# Tuning a nanobody interface, one swap at a time

The target is an iron-sulfur cluster biosynthesis family protein from Bacillaceae.

Target sequence: MYIEWTERAADKIADKIQGQEGFLQLKYDTDGCGCVVSGVTALWLVNELDEGNERVETNGISLYVEKSKMIFLDEVMKIDFVPEANSFQLKSPNQILNPRMSYFNKI

Starting nanobody, numbered sequentially along the chain: QLQLVESGGGLVQAGGSLRLSCTASGSVDTMGWFRQGPGKEREFVAYIGWSNGNTYYADSVKGRFTISRDNAKNTLYLQMNSLKSEDTAVYYCAATDSRTGLLFSVWGKGTRVTVSS

Predicted complex (target, then binder):
């Protein structure tokens, strides 16, 4: 799995992190939806990673992904930032996985 | 363990230039510069992916600052041009330890930059 940051997304995520120590996770969150087939991706800054997180190669800040959730994601993905929405976007050549992806500081 | 040592700070007139250096004692995944101005919170300036050389910048410094590296010396640089009074700050080098992947886990002591009008 490979995830590309666009230049503006890579600049923006560093600005949002502001040097906070932690791990950056691409989270596939199934909590709160009630449907096991529906999840929402988000960027989480966390101070600990559970076992089952894998480090994913990127062109910028490294991401961690839960191995059990990779089946819901694509092999090659791109993270962009949409300034008008003040939000990220997760996409692949095949689909837009999340047109309005949030960043959360979970520390 | 991993240590970072900054240098190159000083007093400079507005419109002037300075070059900061930061030497790392070990393996890093990413390195970057942060700054804290008088009475302000710490803010992101720029960072570089150590192995790939990709560079990223805060909007406030784009076009004026250039981050670079020398792999042979394990040294990070920040070339600061067209300096303004709002660039006055203590500049910190920070790094991600490549063994743990813990973002910005190591910090230098900082180097002071003062921009006079």
């Amino acid at each position: 799995m490979y995830i590309e940051w666009t230049e503006r997304a890579a600049d923006k995520i560093a600005d949002k992190i502001q040097g906070q120590e932690g791990f950056l996770q691409l989270k596939y969150d199934t909590d709160g939806c009630g449907c096991v087939v529906s999840g929402v991706t988000a960027l989480w800054l966390v101070n600990e990673l559970d076992e089952g997180n894998e480090r994913v190669e990127t062109n910028g800040i490294s991401l961690y992904v839960e191995k059990s959730k990779m089946i819901f994601l694509d092999e090659v993905m791109k993270i962009d930032f949409v300034p008008e929405a003040n939000s990220f976007q997760l996409k692949s050549p095949n689909q837009i996985l999340n047109p309005r992806m949030s960043y959360f500081n979970k520390i | 363990q991993l240590q970072l040592v900054e240098s190159g700070g000083g007093l400079v007139q507005a419109g002037g230039s300075l070059r900061l250096s930061c030497t790392a004692s070990g393996s890093v995944d990413t390195m970057g510069w942060f700054r804290q101005g008088p009475g302000k919170e710490r803010e992101f300036v720029a960072y570089i992916g150590w192995s790939n050389g990709n560079t990223y910048y805060a909007d406030s410094v784009k076009g004026r600052f250039t981050i670079s590296r020398d792999n042979a010396k394990n040294t990070l640089y920040l070339q600061m041009n067209s300096l303004k009074s709002e660039d006055t700050a203590v500049y910190y080098c920070a790094a991600t330890d490549s063994r743990t992947g813990l973002l910005f886990s190591v910090w230098g002591k900082g180097t002071r930059v003062t921009v006079s009008s």

Every structure and outcome described here comes from a model's prediction rather than from an experiment.

## Variant 1: position 103

Swapping L to G at position 103 is predicted to be very damaging. The binder's leucine rests against target G22 and I61, and its backbone hydrogen-bonds to that of G22. With glycine, the model cannot place the nanobody reliably, perhaps because the side chain steadies that backbone pairing. The starting design remains the incumbent, the best so far and the basis for the next swap.

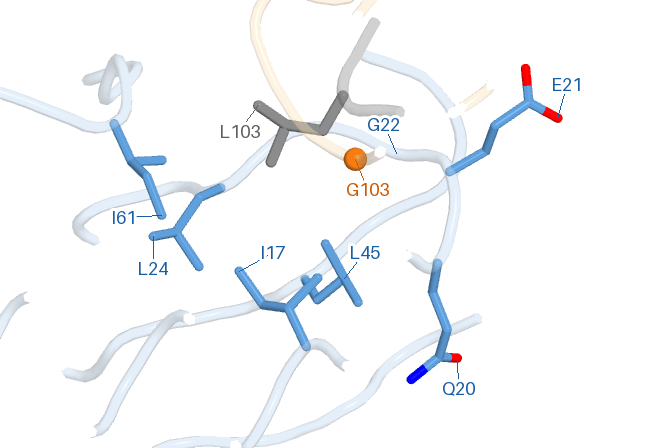
L to G at position 103, with the old side chain in gray, the new residue in orange and target residues, including G22 and I61, in blue. Here and below, any dashes link polar atoms that lie close in one sampled model; the description keeps to bonds found in a majority of the models.

## Variant 2: position 54

With N to P at position 54, the design ranks far worse. Binder N54 and N52 both hydrogen-bond to the backbone of N59, in a target loop. Proline cannot donate such a bond and hardly reaches N59. The bond from N52 also disappears, suggesting that the rigid ring disturbs the binder's loop.

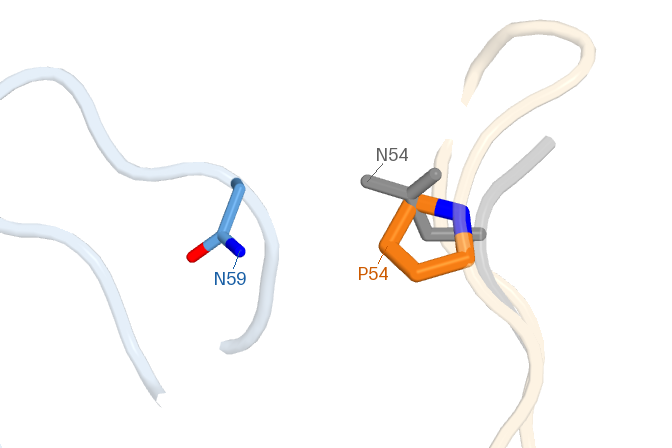
N to P at position 54, beside target N59.

## Variant 3: position 47

Y to R at position 47 is expected to reduce affinity sharply. The tyrosine lies against target A14 and I61 and hydrogen-bonds to the backbone of A10, bridging a helix and a loop. Arginine leaves the binding mode uncertain. Its charge is probably a poor match for this largely nonpolar patch.

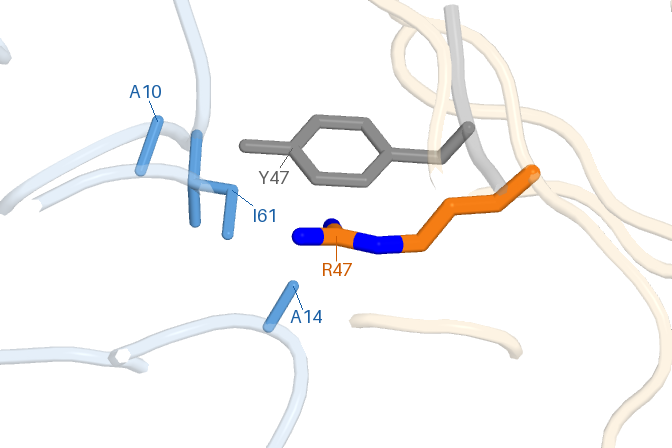
Y to R at position 47, with target A10, A14 and I61.

## Variant 4: position 102

The swap of L to Q at position 102 comes out behind in the prediction. Like leucine, glutamine lies along target E21, G22 and F23, and it adds a hydrogen bond to E21. That bond may not repay the cost of taking a polar amide out of water.

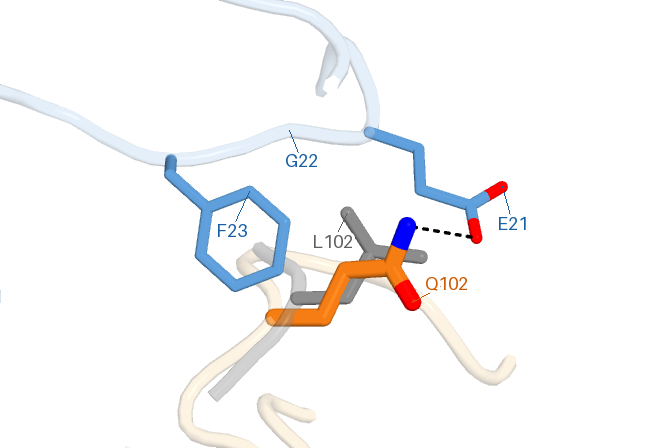
L to Q at position 102, alongside target E21, G22 and F23.

## Variant 5: position 54

Changing N to Y at position 54 is predicted to be very harmful. Tyrosine leans on target N59 but lacks asparagine's hydrogen bond to its backbone. Binder N52 gains contact with N59, while binder F44 loses touch with target D15. Together with the proline result, this suggests that a small hydrogen-bonding side chain suits the site.

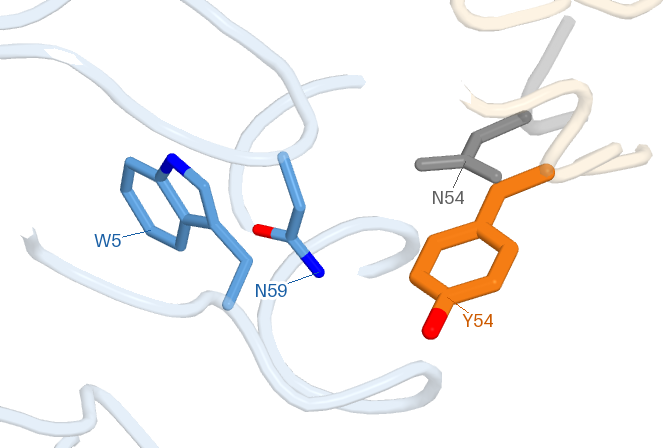
N to Y at position 54, near target W5 and N59.

## Variant 6: position 103

L to N at position 103 ranks far worse than the incumbent. Leucine's fit against target G22 and I61 gives way to a complex the model cannot settle on. Asparagine is close to leucine in size, so filling space seems insufficient: the side chain probably also has to be nonpolar.

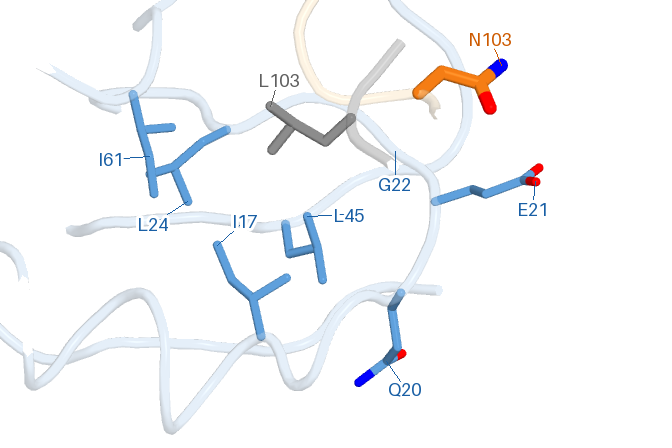
L to N at position 103, among target residues including I17, G22 and I61.

## Variant 7: position 104

Swapping F to L at position 104 is expected to reduce affinity greatly. Phenylalanine covers target I17 and G19, where a helix runs into a loop. Leucine yields no dependable arrangement of the two proteins. Although hydrophobic, it lacks the flat face that may let a ring lie on the backbone around a glycine.

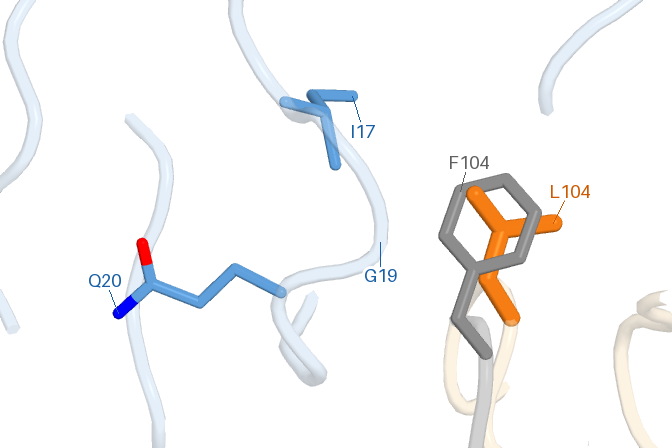
F to L at position 104, with target I17, G19 and Q20.

## Variant 8: position 100

T to G at position 100 comes out far behind in the prediction. Threonine only grazes target F23 and Y64, and glycine actually gains a hydrogen bond from its backbone to Y64. The contacts do not explain the loss, though a floppier binder loop is one possibility.

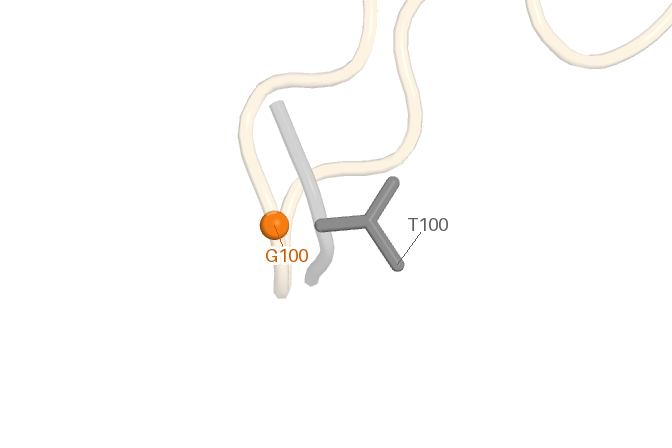
T to G at position 100, with no target residue near enough to be drawn.

## Variant 9: position 104

The change of F to Q at position 104 is predicted to be highly damaging. Without the ring over target I17 and G19, the nanobody's placement is again uncertain. Both a polar and an aliphatic replacement fare badly, which points toward a need for an aromatic surface.

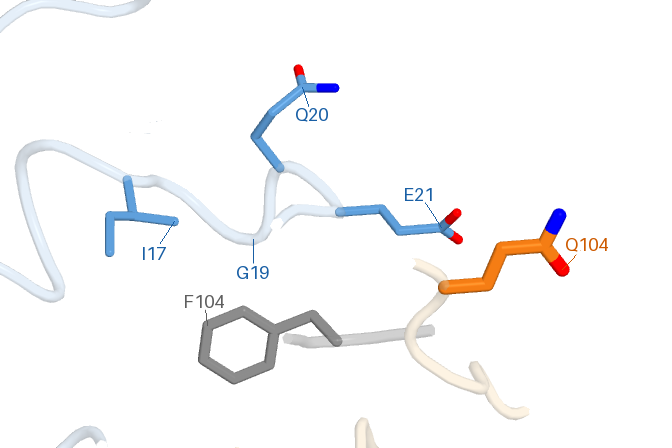
F to Q at position 104, laid onto the incumbent's pose beside target I17, G19, Q20 and E21.

## Variant 10: position 29

With D to I at position 29, the nanobody ranks far worse. Aspartate forms a salt bridge with target R55 and a hydrogen bond with S62. Isoleucine can make neither and merely brushes R55, while binder N54 loses its bond to the target's N59 backbone. The missing polar links are the likely cause.

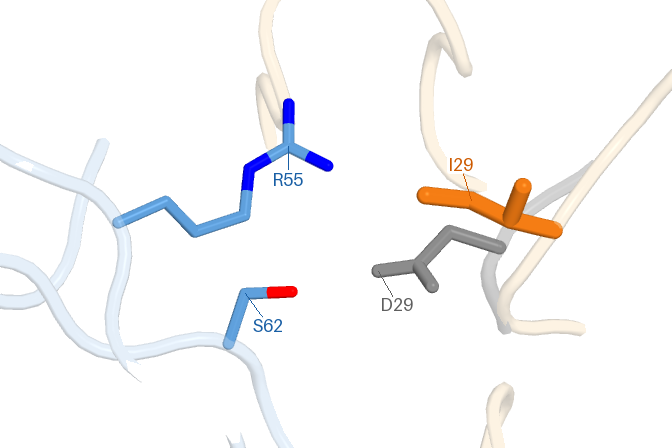
D to I at position 29, near target R55 and S62.

## Variant 11: position 104

F to W at position 104 is expected to enhance affinity. The contact shifts from target I17 and G19 to G19 and Q20, further along the loop. Tryptophan keeps the aromatic face that leucine and glutamine lack, and its broader ring system plausibly covers this stretch better. This variant becomes the incumbent.

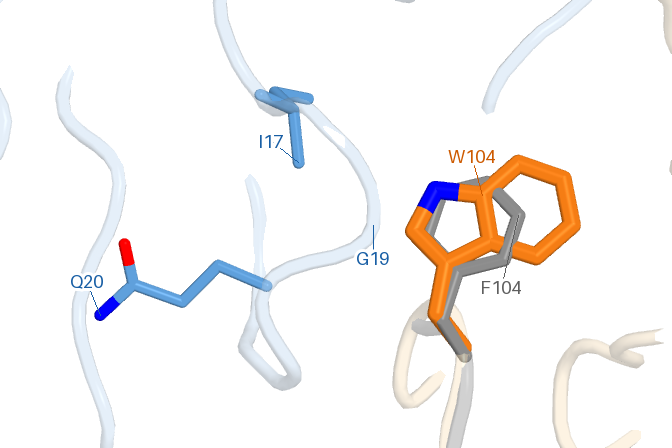
F to W at position 104, with target I17, G19 and Q20.

## Variant 12: position 104

Swapping W to Y at position 104 ranks worse. Tyrosine still meets target G19 and Q20 and reaches I17 too, but binder R42 loses a hydrogen bond to the G19 backbone. Both single-ring aromatics now trail tryptophan, consistent with a preference for the larger surface. W104 stays.

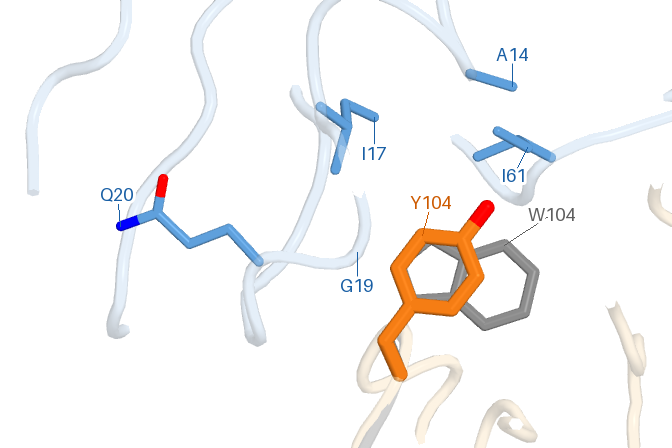
W to Y at position 104, with target residues including I17, G19 and Q20.

## Variant 13: position 30

T to E at position 30 is predicted to be advantageous. Threonine has no consistent partner, whereas the longer glutamate forms a salt bridge with target R55, touches I61 and hydrogen-bonds to both the backbone and side chain of S62.

The neighbors adjust. Binder D29 gives up its bond to S62, and N52 and N54 lose theirs to the target's N59 backbone. In return, binder Y47 meets target G60, N52 rests against N59, and Y56 gains a hydrogen bond to N59. Glutamate's reach appears to outweigh the losses, and E30 joins W104 in the incumbent.

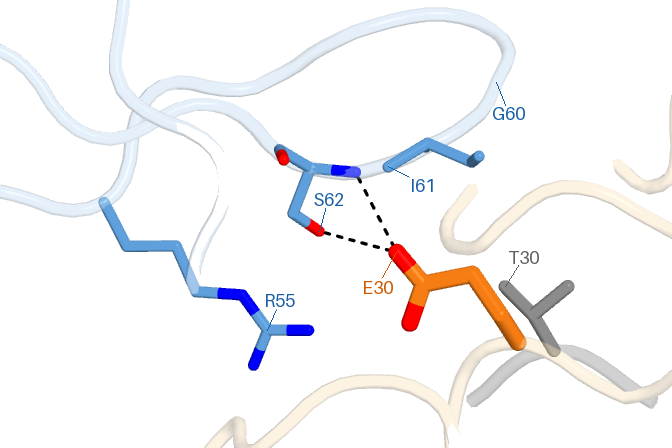
T to E at position 30, facing target R55, G60, I61 and S62.

## Variant 14: position 56

The swap of Y to H at position 56 comes out far behind in the prediction. Tyrosine spans target E7 and A10 on the helix and N59 in the loop, hydrogen-bonding to the last. Histidine keeps A10 and bonds to D11 but lets go of E7 and N59. Binder Y47 and L103 also lose contact with target G60 and I17, respectively. The smaller ring may cover too little of this surface.

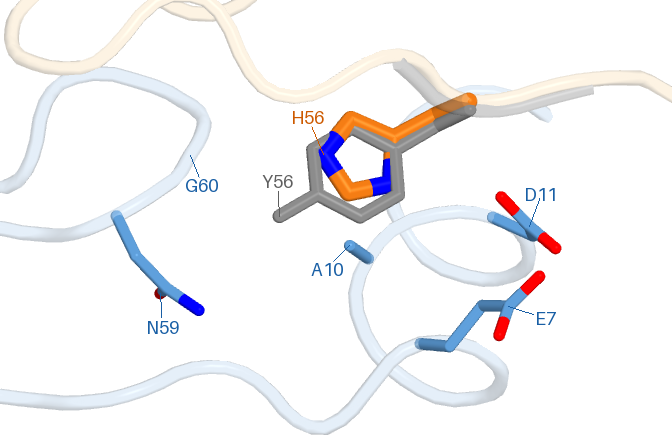
Y to H at position 56, with target E7, A10, D11, N59 and G60.

## Variant 15: position 101

G to Q at position 101 is predicted to be tolerated, ranking about level with the incumbent. Glycine hydrogen-bonds to target Y64 through its backbone, while glutamine bonds to Y64 and also touches R55. There seems to be room for a side chain but little reward, and the swap is not kept.

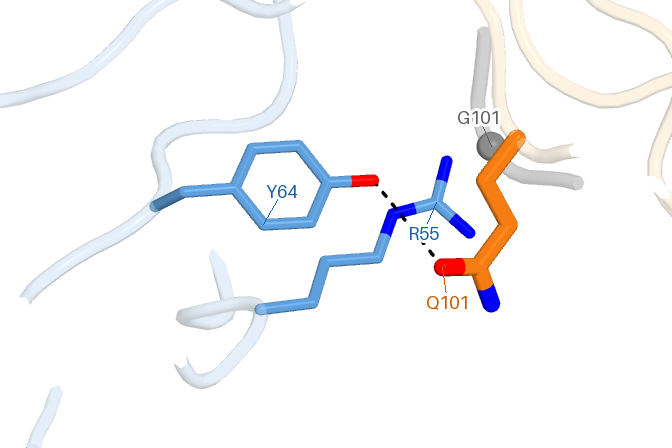
G to Q at position 101, near target R55 and Y64.

## Variant 16: position 56

Changing Y to R at position 56 is expected to reduce affinity substantially. Arginine retains target E7 and A10 and adds a salt bridge with D11, but drops tyrosine's links to N59. Although binder N54 regains its bond to the N59 backbone, Y47 loses its bond to A10 and contact with G60, and F44 parts from target D15. A charge pair apparently cannot replace the ring's fit.

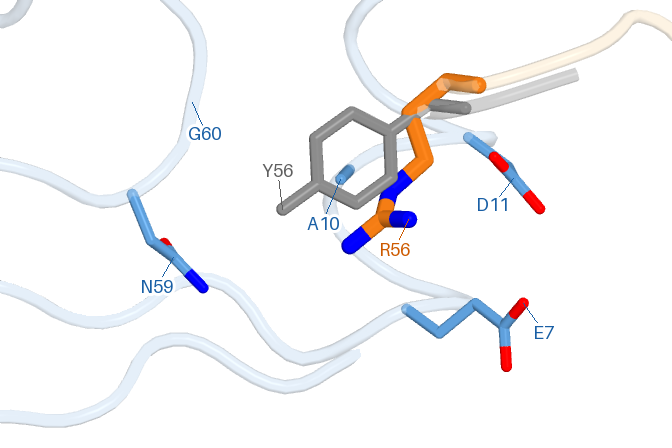
Y to R at position 56, with target E7, A10, D11, N59 and G60.

## Variant 17: position 103

L to F at position 103 ranks far worse. In the incumbent, leucine sits against target I17 and I61. Phenylalanine keeps those contacts and the backbone bond to G22, while also pressing on G22, F23, L24 and L45. These contacts alone do not explain the drop, but the ring may crowd a site better sized for leucine.

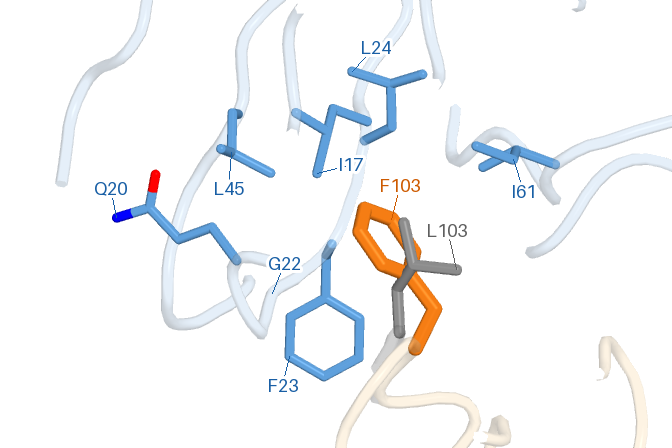
L to F at position 103, among target residues including I17, F23, L24, L45 and I61.

## Variant 18: position 49

Swapping G to I at position 49 is predicted to be helpful. Glycine scarcely reaches target N59 and G60, whereas isoleucine settles against G60. Binder N52 and N54 recover their bonds to the N59 backbone, and Y56 gains contact with target D11. The price is binder E30's salt bridge with R55 and Y47's contacts with G60 and I61. Isoleucine probably fills a gap beside the target loop, and this variant becomes the incumbent.

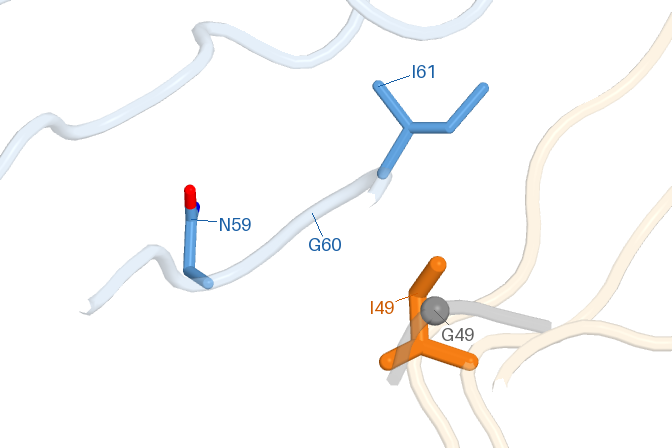
G to I at position 49, beside target N59, G60 and I61.

## Variant 19: position 56

Y to L at position 56 comes out behind in the prediction. Leucine keeps tyrosine's contacts with target A10 and D11 but misses E7. Binder Y47 and I49 gain contact with target I61, yet Y47 loses its hold on A10, F44 leaves D15, and binder D59 comes close to the like-charged target D11. Tyrosine again seems to seat the binder better along the helix, and it stays.

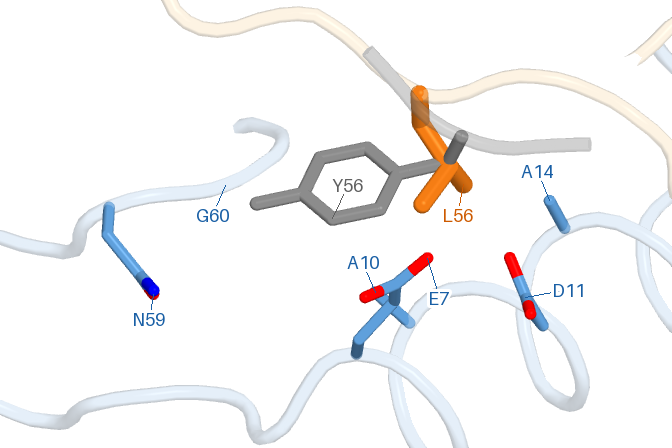
Y to L at position 56, with target residues including E7, A10 and D11.

## The final design

The best design overall is variant 18, which carries T to E at position 30, G to I at position 49 and F to W at position 104. It ranks far better than the start, and its interface is predicted with confidence.

Final sequence: QLQLVESGGGLVQAGGSLRLSCTASGSVDEMGWFRQGPGKEREFVAYIIWSNGNTYYADSVKGRFTISRDNAKNTLYLQMNSLKSEDTAVYYCAATDSRTGLLWSVWGKGTRVTVSS

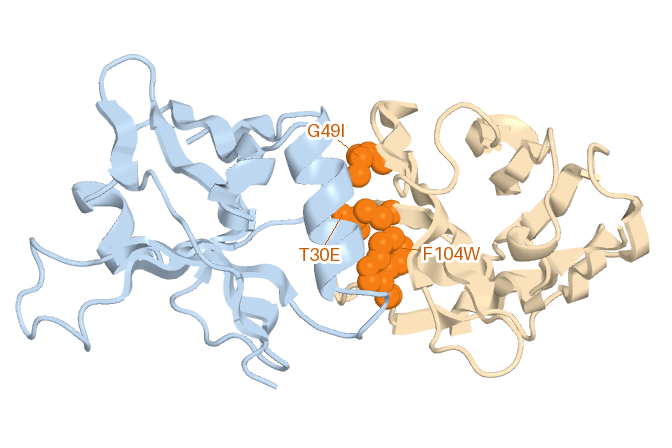
The whole final complex, with the target in pale blue, the binder in pale orange and the changed side chains E30, I49 and W104 as orange spheres.

## What this target wants from a binder

Around target residues 17 to 23, the predictions favor nonpolar side chains of the right shape. Binder position 104 does best with tryptophan's broad ring. Leucine beats glutamine at 102, and beats smaller, polar and bulkier options at 103, where the backbone pairs with target G22. Binder F34, S105 and W107 also line this stretch, though they are untested.

Along the target helix, the predictions favor tyrosines at binder positions 47 and 56, accompanied by the untested F44, Y57 and K62. Near target R55 and the loop from N59 to S62, they favor acidic residues at binder positions 29 and 30, isoleucine at 49, and asparagine at 54, which joins binder N52 in bonding to the target backbone.

The modelled results argue against arginine in place of either tyrosine, glycine at 100 or 103, and a nonaromatic residue at 104. They also caution against chasing contacts for their own sake, since a swap can add a hydrogen bond, a salt bridge or extra packing and still rank worse.